The target is a SpoVG family septation protein from Candidatus Pseudoruminococcus, or possibly one domain of it. The site combines an exposed strand, a helix beside it and the short tail beyond that helix.

The target's sequence is: MTITDIVIETEEVQNAKPQRRLAKARIVIDGSLKINDIQILKNNKRMFVEFPCPQGNSSNPYIIPLNRNIRAYIEREIIGKYLSERKWHNDMS

The binder is a nanobody, which starts as: QVQLQESGGGLVQAGGSLRLSCAASGSSLSIYIGGWYRQAPGKEREFVAAINSKGKIKYADSVKGRFTISRDNAKNTVYLQMNSLKPEDTAVYYCAVSLSKKIIRVYWGQGTQVTVSS

The two are predicted to dock like this:
Amino acid sequence: MTITDIVIETEEVQNAKPQRRLAKARIVIDGSLKINDIQILKNNKRMFVEFPCPQGNSSNPYIIPLNRNIRAYIEREIIGKYLSERKWHNDMS
Amino acid sequence: QVQLQESGGGLVQAGGSLRLSCAASGSSLSIYIGGWYRQAPGKEREFVAAINSKGKIKYADSVKGRFTISRDNAKNTVYLQMNSLKPEDTAVYYCAVSLSKKIIRVYWGQGTQVTVSS
């Protein structure tokens, strides 16, 4: 399984939230399956992702990685892309 | 799908000039940030010049006074005017663009060869 495309959309962030939403990702797996609305978040300790879920119910996502190696791969690739493209934008602006 | 069309490369004698173009198509969005990078054989890709949506411009020290970056928003195109070319400028030149402040994707051209003969 290979991620073949990642698109990042940044979000406006409100102050004073214990968990900040930084961006949304759209990914393509194996050139064949697109997943929209993956959230990129940060808390006090780390950056992480949440898969798309029903309104108000993040404990029951529509798409669930079935092993922790696949989940870690997807998270690493999305966060890595976010950081590199955001750095490029910041450096060039 | 967004595509970048690079053009204007080629072979030129030292002291000569070339103008590179990078046109973004496949989107209704204007170029937000446009820039040029270059890579000579066996070397790392290096920054050459960039222009943002507000007209702020950056140059690498090695090209200041010789190269001019500009943009044409109506054509959704970024240009690099290269004057007083030196053999050291020989490289593959790559366009890099962003089309949005919000969608932070960076698009890269496939590269155009510039060769400066002595």
């Amino acid at each position: 399984m290979t991620i073949t495309d990642i698109v990042i959309e940044t979000e406006e962030v409100q102050n004073a939230k214990p968990q900040r939403r930084l961006a949304k990702a759209r990914i393509v797996i194996d050139g064949s399956l697109k997943i929209n609305d993956i959230q990129i978040l940060k808390n006090n300790k780390r950056m992480f992702v949440e898969f798309p879920c029903p309104q108000g119910n993040s404990s029951n996502p529509y798409i669930i990685p079935l092993n922790r190696n696949i989940r870690a791969y997807i998270e690493r690739e999305i966060i890595g892309k976010y950081l590199s493209e955001r750095k490029w934008h910041n450096d060039m602006s | 799908q967004v595509q970048l069309q690079e053009s204007g490369g080629g072979l030129v004698q030292a002291g000569g000039s070339l103008r590179l173009s990078c046109a973004a198509s496949g989107s209704s969005l204007s170029i937000y940030i446009g820039g040029w990078y270059r890579q000579a054989p066996g070397k790392e890709r290096e920054f050459v010049a960039a222009i943002n949506s507000k007209g702020k411009i950056k140059y690498a020290d090695s090209v200041k006074g010789r190269f001019t970056i500009s943009r044409d928003n109506a054509k959704n195109t970024v240009y690099l005017q290269m004057n007083s070319l030196k053999p050291e400028d020989t490289a593959v030149y790559y366009c890099a663009v962003s089309l949005s402040k919000k969608i932070i994707r960076v698009y890269w051209g496939q590269g155009t060869q510039v060769t400066v003969s002595s």

Numbering is sequential along each chain and follows no antibody scheme. Every structure and outcome here comes from computation, and none from an experiment.

The target's strand runs from D5 to T10, and its helix presents Y82, E85, R86, W88, H89, D91 and M92, followed by S93. The nanobody's CDR3 pairs with the strand and reaches across to the helix, while CDR1, CDR2 and the framework gather around the helix end. Mutations are always in the nanobody, and each mutant is compared with the baseline, the best design so far.

We begin with I103P in CDR3, where the isoleucine rests against the target's E9. The mutant scores above the start and becomes the baseline. Proline makes no lasting contact, and the pose shifts: the nanobody's Y32 gains a hydrogen bond to S93, while its Y37 loses one to W88. These exchanges do not clearly explain the gain.

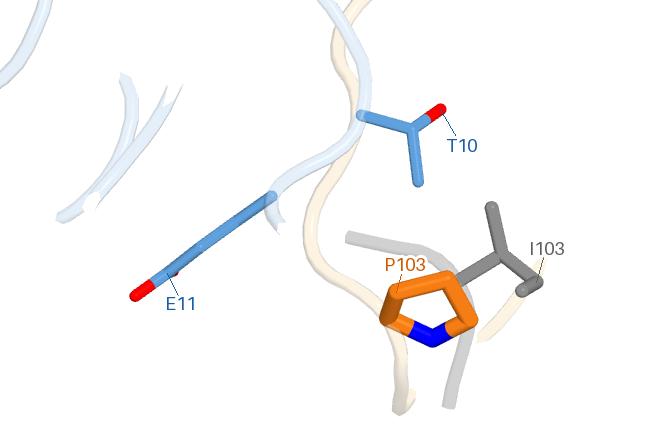
I103P near the target's T10 and E11, with the poses overlaid and, as in every close-up, the old side chain gray, the new one orange and target residues blue. Each close-up shows one of several predicted models, with close polar atoms joined by dashes; some don't hold up in repeat predictions, and the text doesn't count them.

A50K+K56N+K58H changes CDR2, where A50 and K58 touch the target's M92 and K56 hydrogen-bonds to the D91 backbone. It scores far below the baseline, with no reliable pose. A lysine may be too large and charged to sit beside M92, but the three effects cannot be separated.

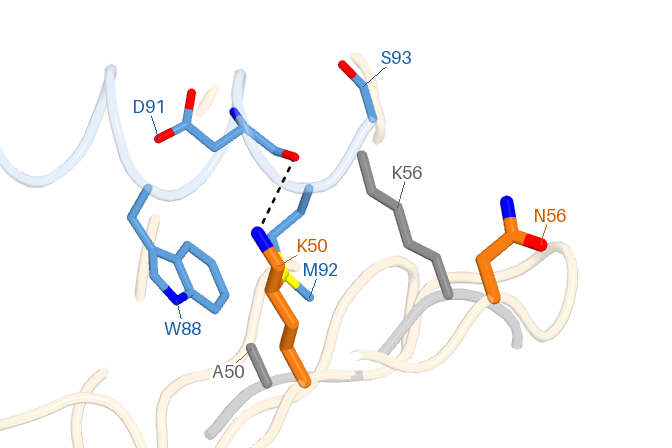
A50K and K56N with the target's W88, D91, M92 and S93.

P103I+I104L+V106I restores the isoleucine and alters two CDR3 neighbours: I104, currently against the target's R86 and H89, and V106, against E85 and W88. This scores above the baseline and replaces it. The pose shifts again, I103 regains E9, and I106 keeps the valine's partners. L104 forms a backbone hydrogen bond with I8 and nestles among I8, T10, Y82, E85, R86 and H89. The original I104 had these partners too, so the gain probably reflects a better fit from the new pair at 104 and 106.

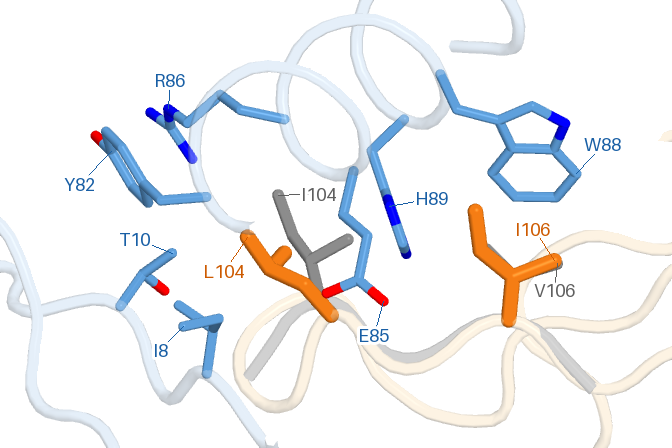
I104L and V106I, poses overlaid, with the target's I8, T10, Y82, E85, R86, W88 and H89.

I106Y puts an aromatic ring where isoleucine meets the target's E85 and W88. The result is far below the baseline. Tyrosine keeps W88 and hydrogen-bonds to H89, but leaves E85, and the nanobody's Y37 and S98 lose contacts with W88. The ring is probably the wrong shape for this space.

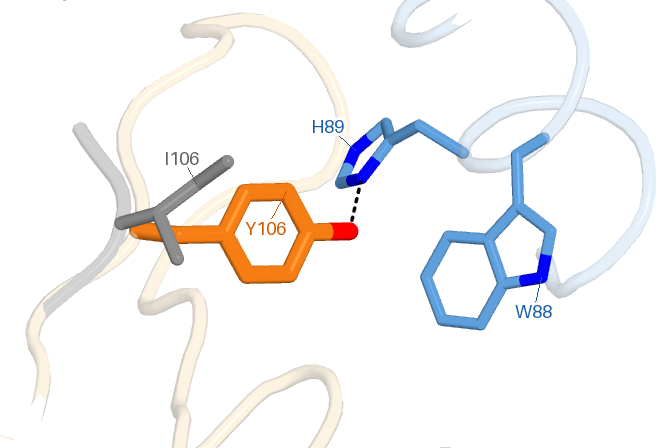
I106Y, poses overlaid, with the target's W88 and H89.

In K102Y+R105N, the first lysine's backbone is hydrogen-bonded to the target's T10, and the arginine forms a salt bridge with D5. The mutant scores below the baseline. Y102 preserves the backbone bonds, whereas N105 only leans on V7, and I103 loses E9. The missing charge pair is a plausible cause, though not an isolated one.

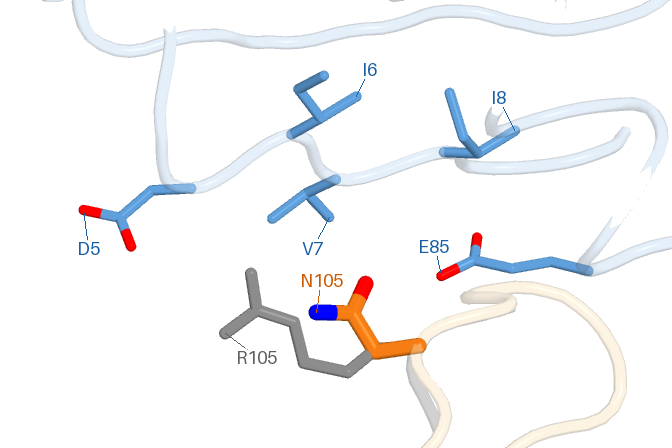
R105N with the target's D5 to I8 and E85.

A96I+K102W enlarges an alanine that grazes the target's W88 and replaces the same T10-bonded lysine. It falls far below the baseline. I96 does reach W88, but W102 has no steady partner, and Y37's hydrogen bond to W88 disappears. The added bulk seems to unseat this end of the strand pairing.

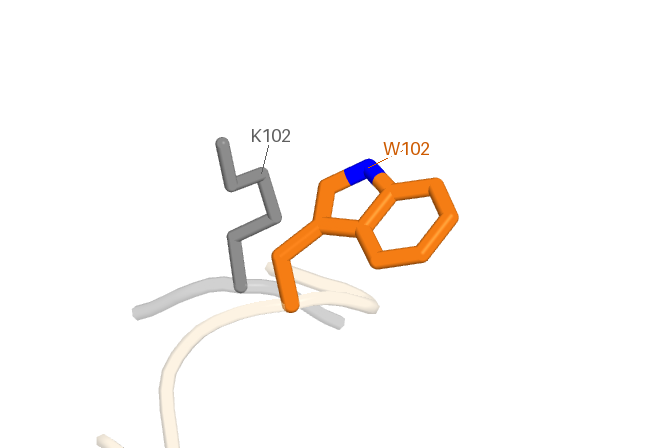
K102W, poses overlaid, with no target residue near enough to draw.

K101Y+K102S+L104V alters two lysines, one brushing the target's T10 and one bonded to it, and shortens the leucine between strand and helix. This mutant scores far below the baseline and finds no dependable pose. Valine may underfill the pocket, although either lysine could also matter.

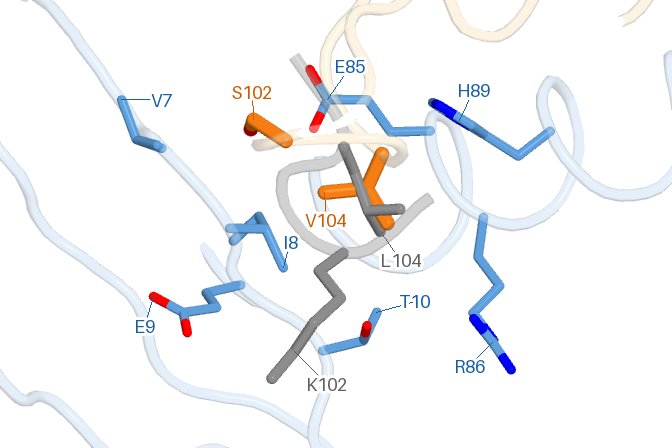
L104V and K102S, laid onto the baseline pose, with the target's V7 to T10, E85, R86 and H89.

I103T+L104I makes the E9 contact more polar and returns the pocket residue to isoleucine. Again the score is far below the baseline, and the pose is uncertain. The start accommodated I104, so the cause may be the threonine, or isoleucine's fit alongside I106.

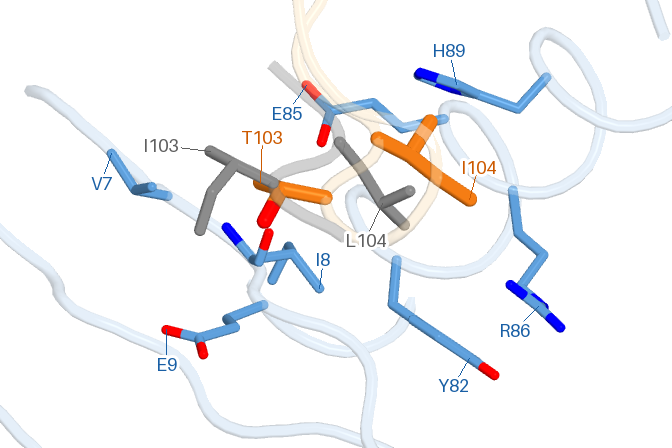
L104I and I103T, laid onto the baseline pose, with the target's V7 to E9, Y82, E85, R86 and H89.

S98A+I103L involves a serine that touches the target's W88 and hydrogen-bonds to H89, plus the isoleucine on E9. It scores about level with the baseline, which stays. A98 retains W88, L103 retains E9, and the L104 backbone picks up a hydrogen bond to H89. That bond may compensate for the lost hydroxyl.

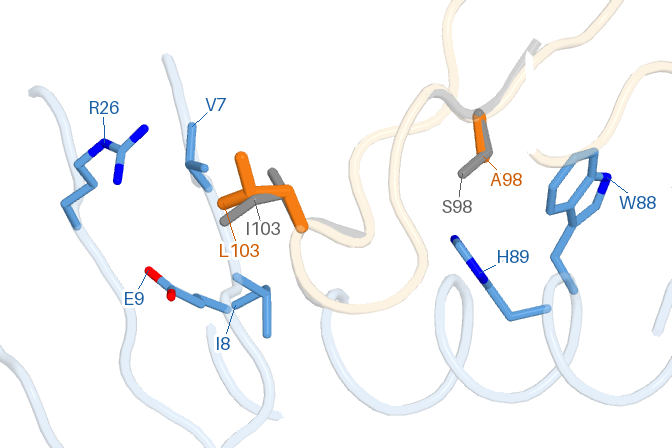
I103L and S98A with the target's V7 to E9, R26, W88 and H89.

I106P returns to the residue lying against the target's E85 and W88. The mutant lands far below the baseline. Proline keeps only W88, and despite new backbone bonds from L104 and R105 to the helix, CDR1 loses H89. Like tyrosine, it gives up E85, suggesting that this position needs to span both partners.

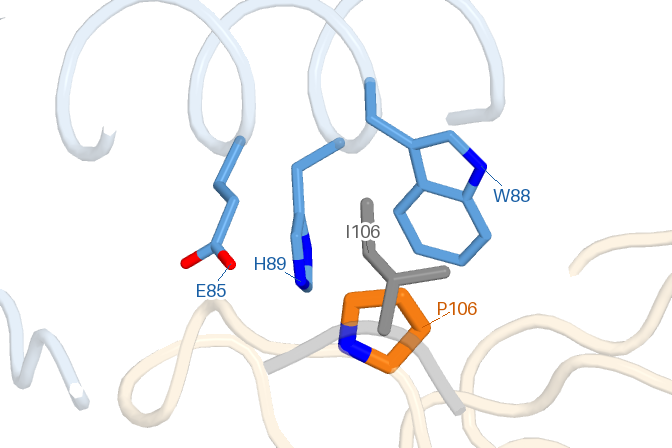
I106P with the target's E85, W88 and H89.

K102R+L104I makes conservative swaps at the two residues whose backbones pair with the target's T10 and I8. It scores far below the baseline. R102 keeps the T10 bonds and adds E11. I104 has all the leucine's neighbours but lacks the backbone bond with I8, perhaps because branching next to the main chain disturbs the pairing in this background.

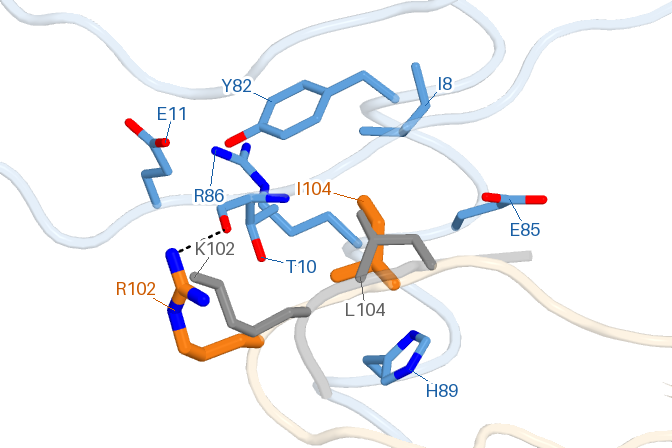
L104I and K102R with the target's I8, T10, E11, Y82, E85, R86 and H89.

K56Y+R105F puts aromatics in place of a lysine bonded to the target's S93 backbone and the arginine paired with D5. The score drops far below the baseline, and no convincing pose emerges. Removing polar anchors at both ends of the interface is a likely reason.

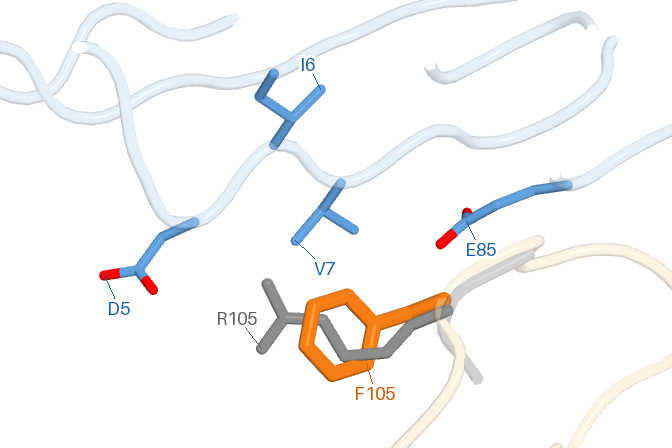
R105F with the target's D5, I6, V7 and E85.

S98A+L104I combines changes at the serine beside the target's W88 and H89 and at the pocket leucine. This too scores far below the baseline. A98 hardly reaches the helix, I104 loses I8 and E85, and CDR2 loses its bonds to D91 and S93. Since S98A was tolerated alongside I103L, suspicion falls on the isoleucine.

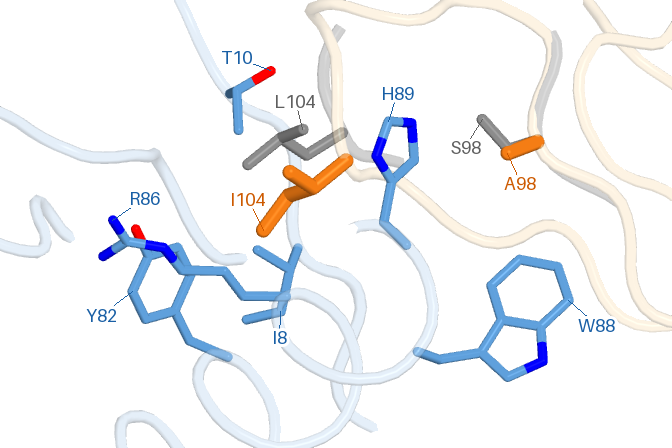
L104I and S98A, poses overlaid, with the target's I8, T10, Y82, R86, W88 and H89.

I33N+G35A moves to CDR1, where I33 contacts the target's W88, H89 and M92, and G35 has no steady partner. The mutant scores above the baseline and takes its place. N33 keeps W88 and M92, and A35 lightly touches both. In CDR2, N52 now lies against M92 and hydrogen-bonds to its backbone, although several H89 contacts vanish. Together the two mutations may let the helix end settle closer to CDR2.

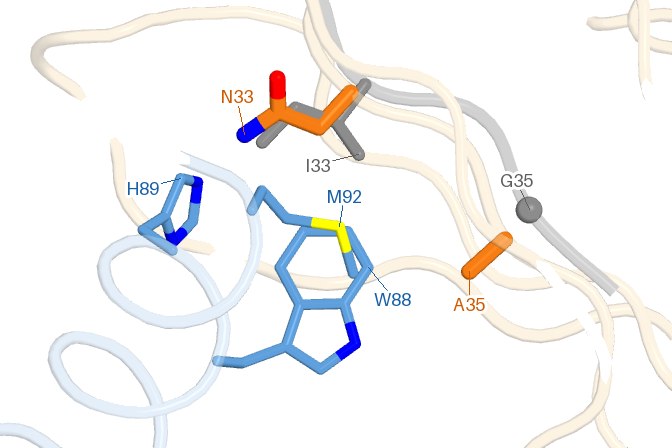
I33N and G35A with the target's W88, H89 and M92.

K58H+L104R replaces a lysine bonded to the target's D91 backbone and brings charge into the leucine's pocket. It comes out far below the baseline. H58 merely skims the helix end, and R104 keeps the I8 backbone bond but loses Y82 and R86. Arginine probably suits this partly nonpolar pocket poorly, particularly next to R86.

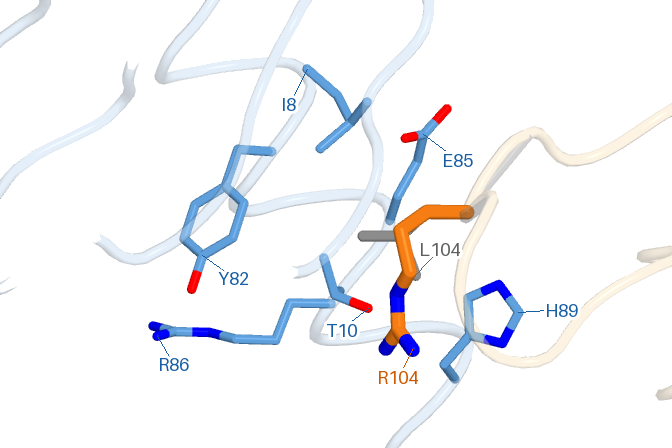
L104R with the target's I8, T10, Y82, E85, R86 and H89.

K58N+L104H tries other polar residues at the same D91 contact and pocket. The score is far below the baseline. N58 bonds to the backbones of D91 and S93, but H104 is out of the pocket, only grazing K81 and E85. With the CDR2 bond preserved, the vacated pocket is the likelier cause.

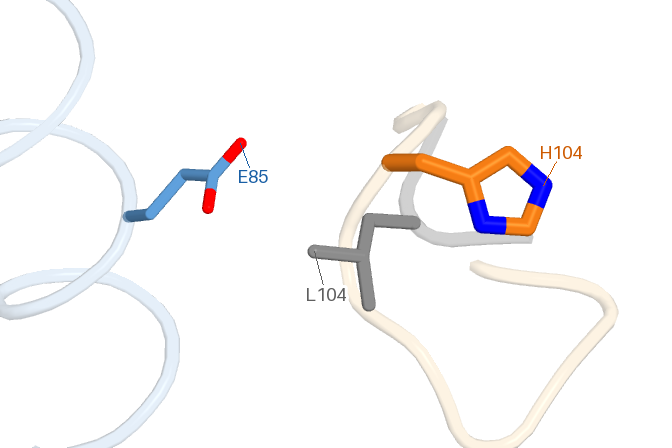
L104H, poses overlaid, with the target's E85.

R105W changes only the arginine, which now both pairs with the target's D5 and hydrogen-bonds to the I6 backbone. It scores far below the baseline, without a trustworthy pose. Tryptophan cannot supply the charge, and the result fits the earlier losses with asparagine and phenylalanine.

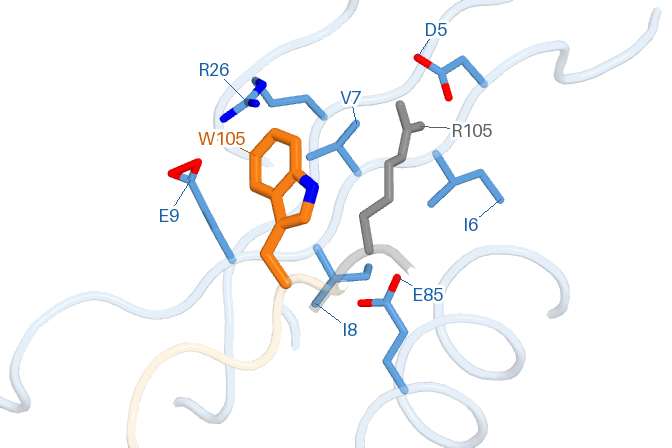
R105W with the target's D5 to E9, R26 and E85.

The best design is therefore I33N+G35A+I104L+V106I, which scores far above the start and has a confidently predicted interface.

Its sequence is: QVQLQESGGGLVQAGGSLRLSCAASGSSLSIYNGAWYRQAPGKEREFVAAINSKGKIKYADSVKGRFTISRDNAKNTVYLQMNSLKPEDTAVYYCAVSLSKKILRIYWGQGTQVTVSS

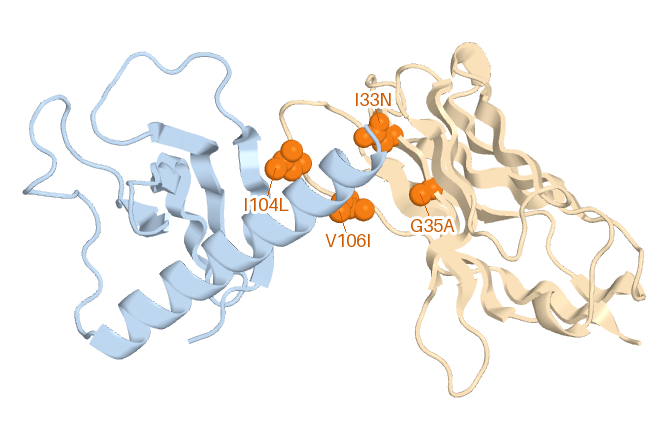
The final complex, with the target pale blue, the nanobody pale orange and side chains that differ from the start as orange spheres.

The predictions favor a CDR3 that pairs with the target's strand, through the backbones of nanobody residues 102 and 104 to T10 and I8. They favor leucine at 104 to fill the pocket between strand and helix, arginine at 105 to meet D5, and a medium aliphatic residue at 106 to span E85 and W88. Position 103 is more forgiving, with isoleucine, leucine and proline each appearing in designs that fare well. At the helix end, the preferred arrangement has the nanobody's compact N33 and A35 beside W88 and M92, Y37 hydrogen-bonded to W88, and N52, K56 and K58 bonded to the target's backbone from D91 to S93. The changes to avoid are tyrosine or proline at 106, loss of the charge at 105 and, on the evidence of combined mutations, polar, charged or beta-branched replacements for L104.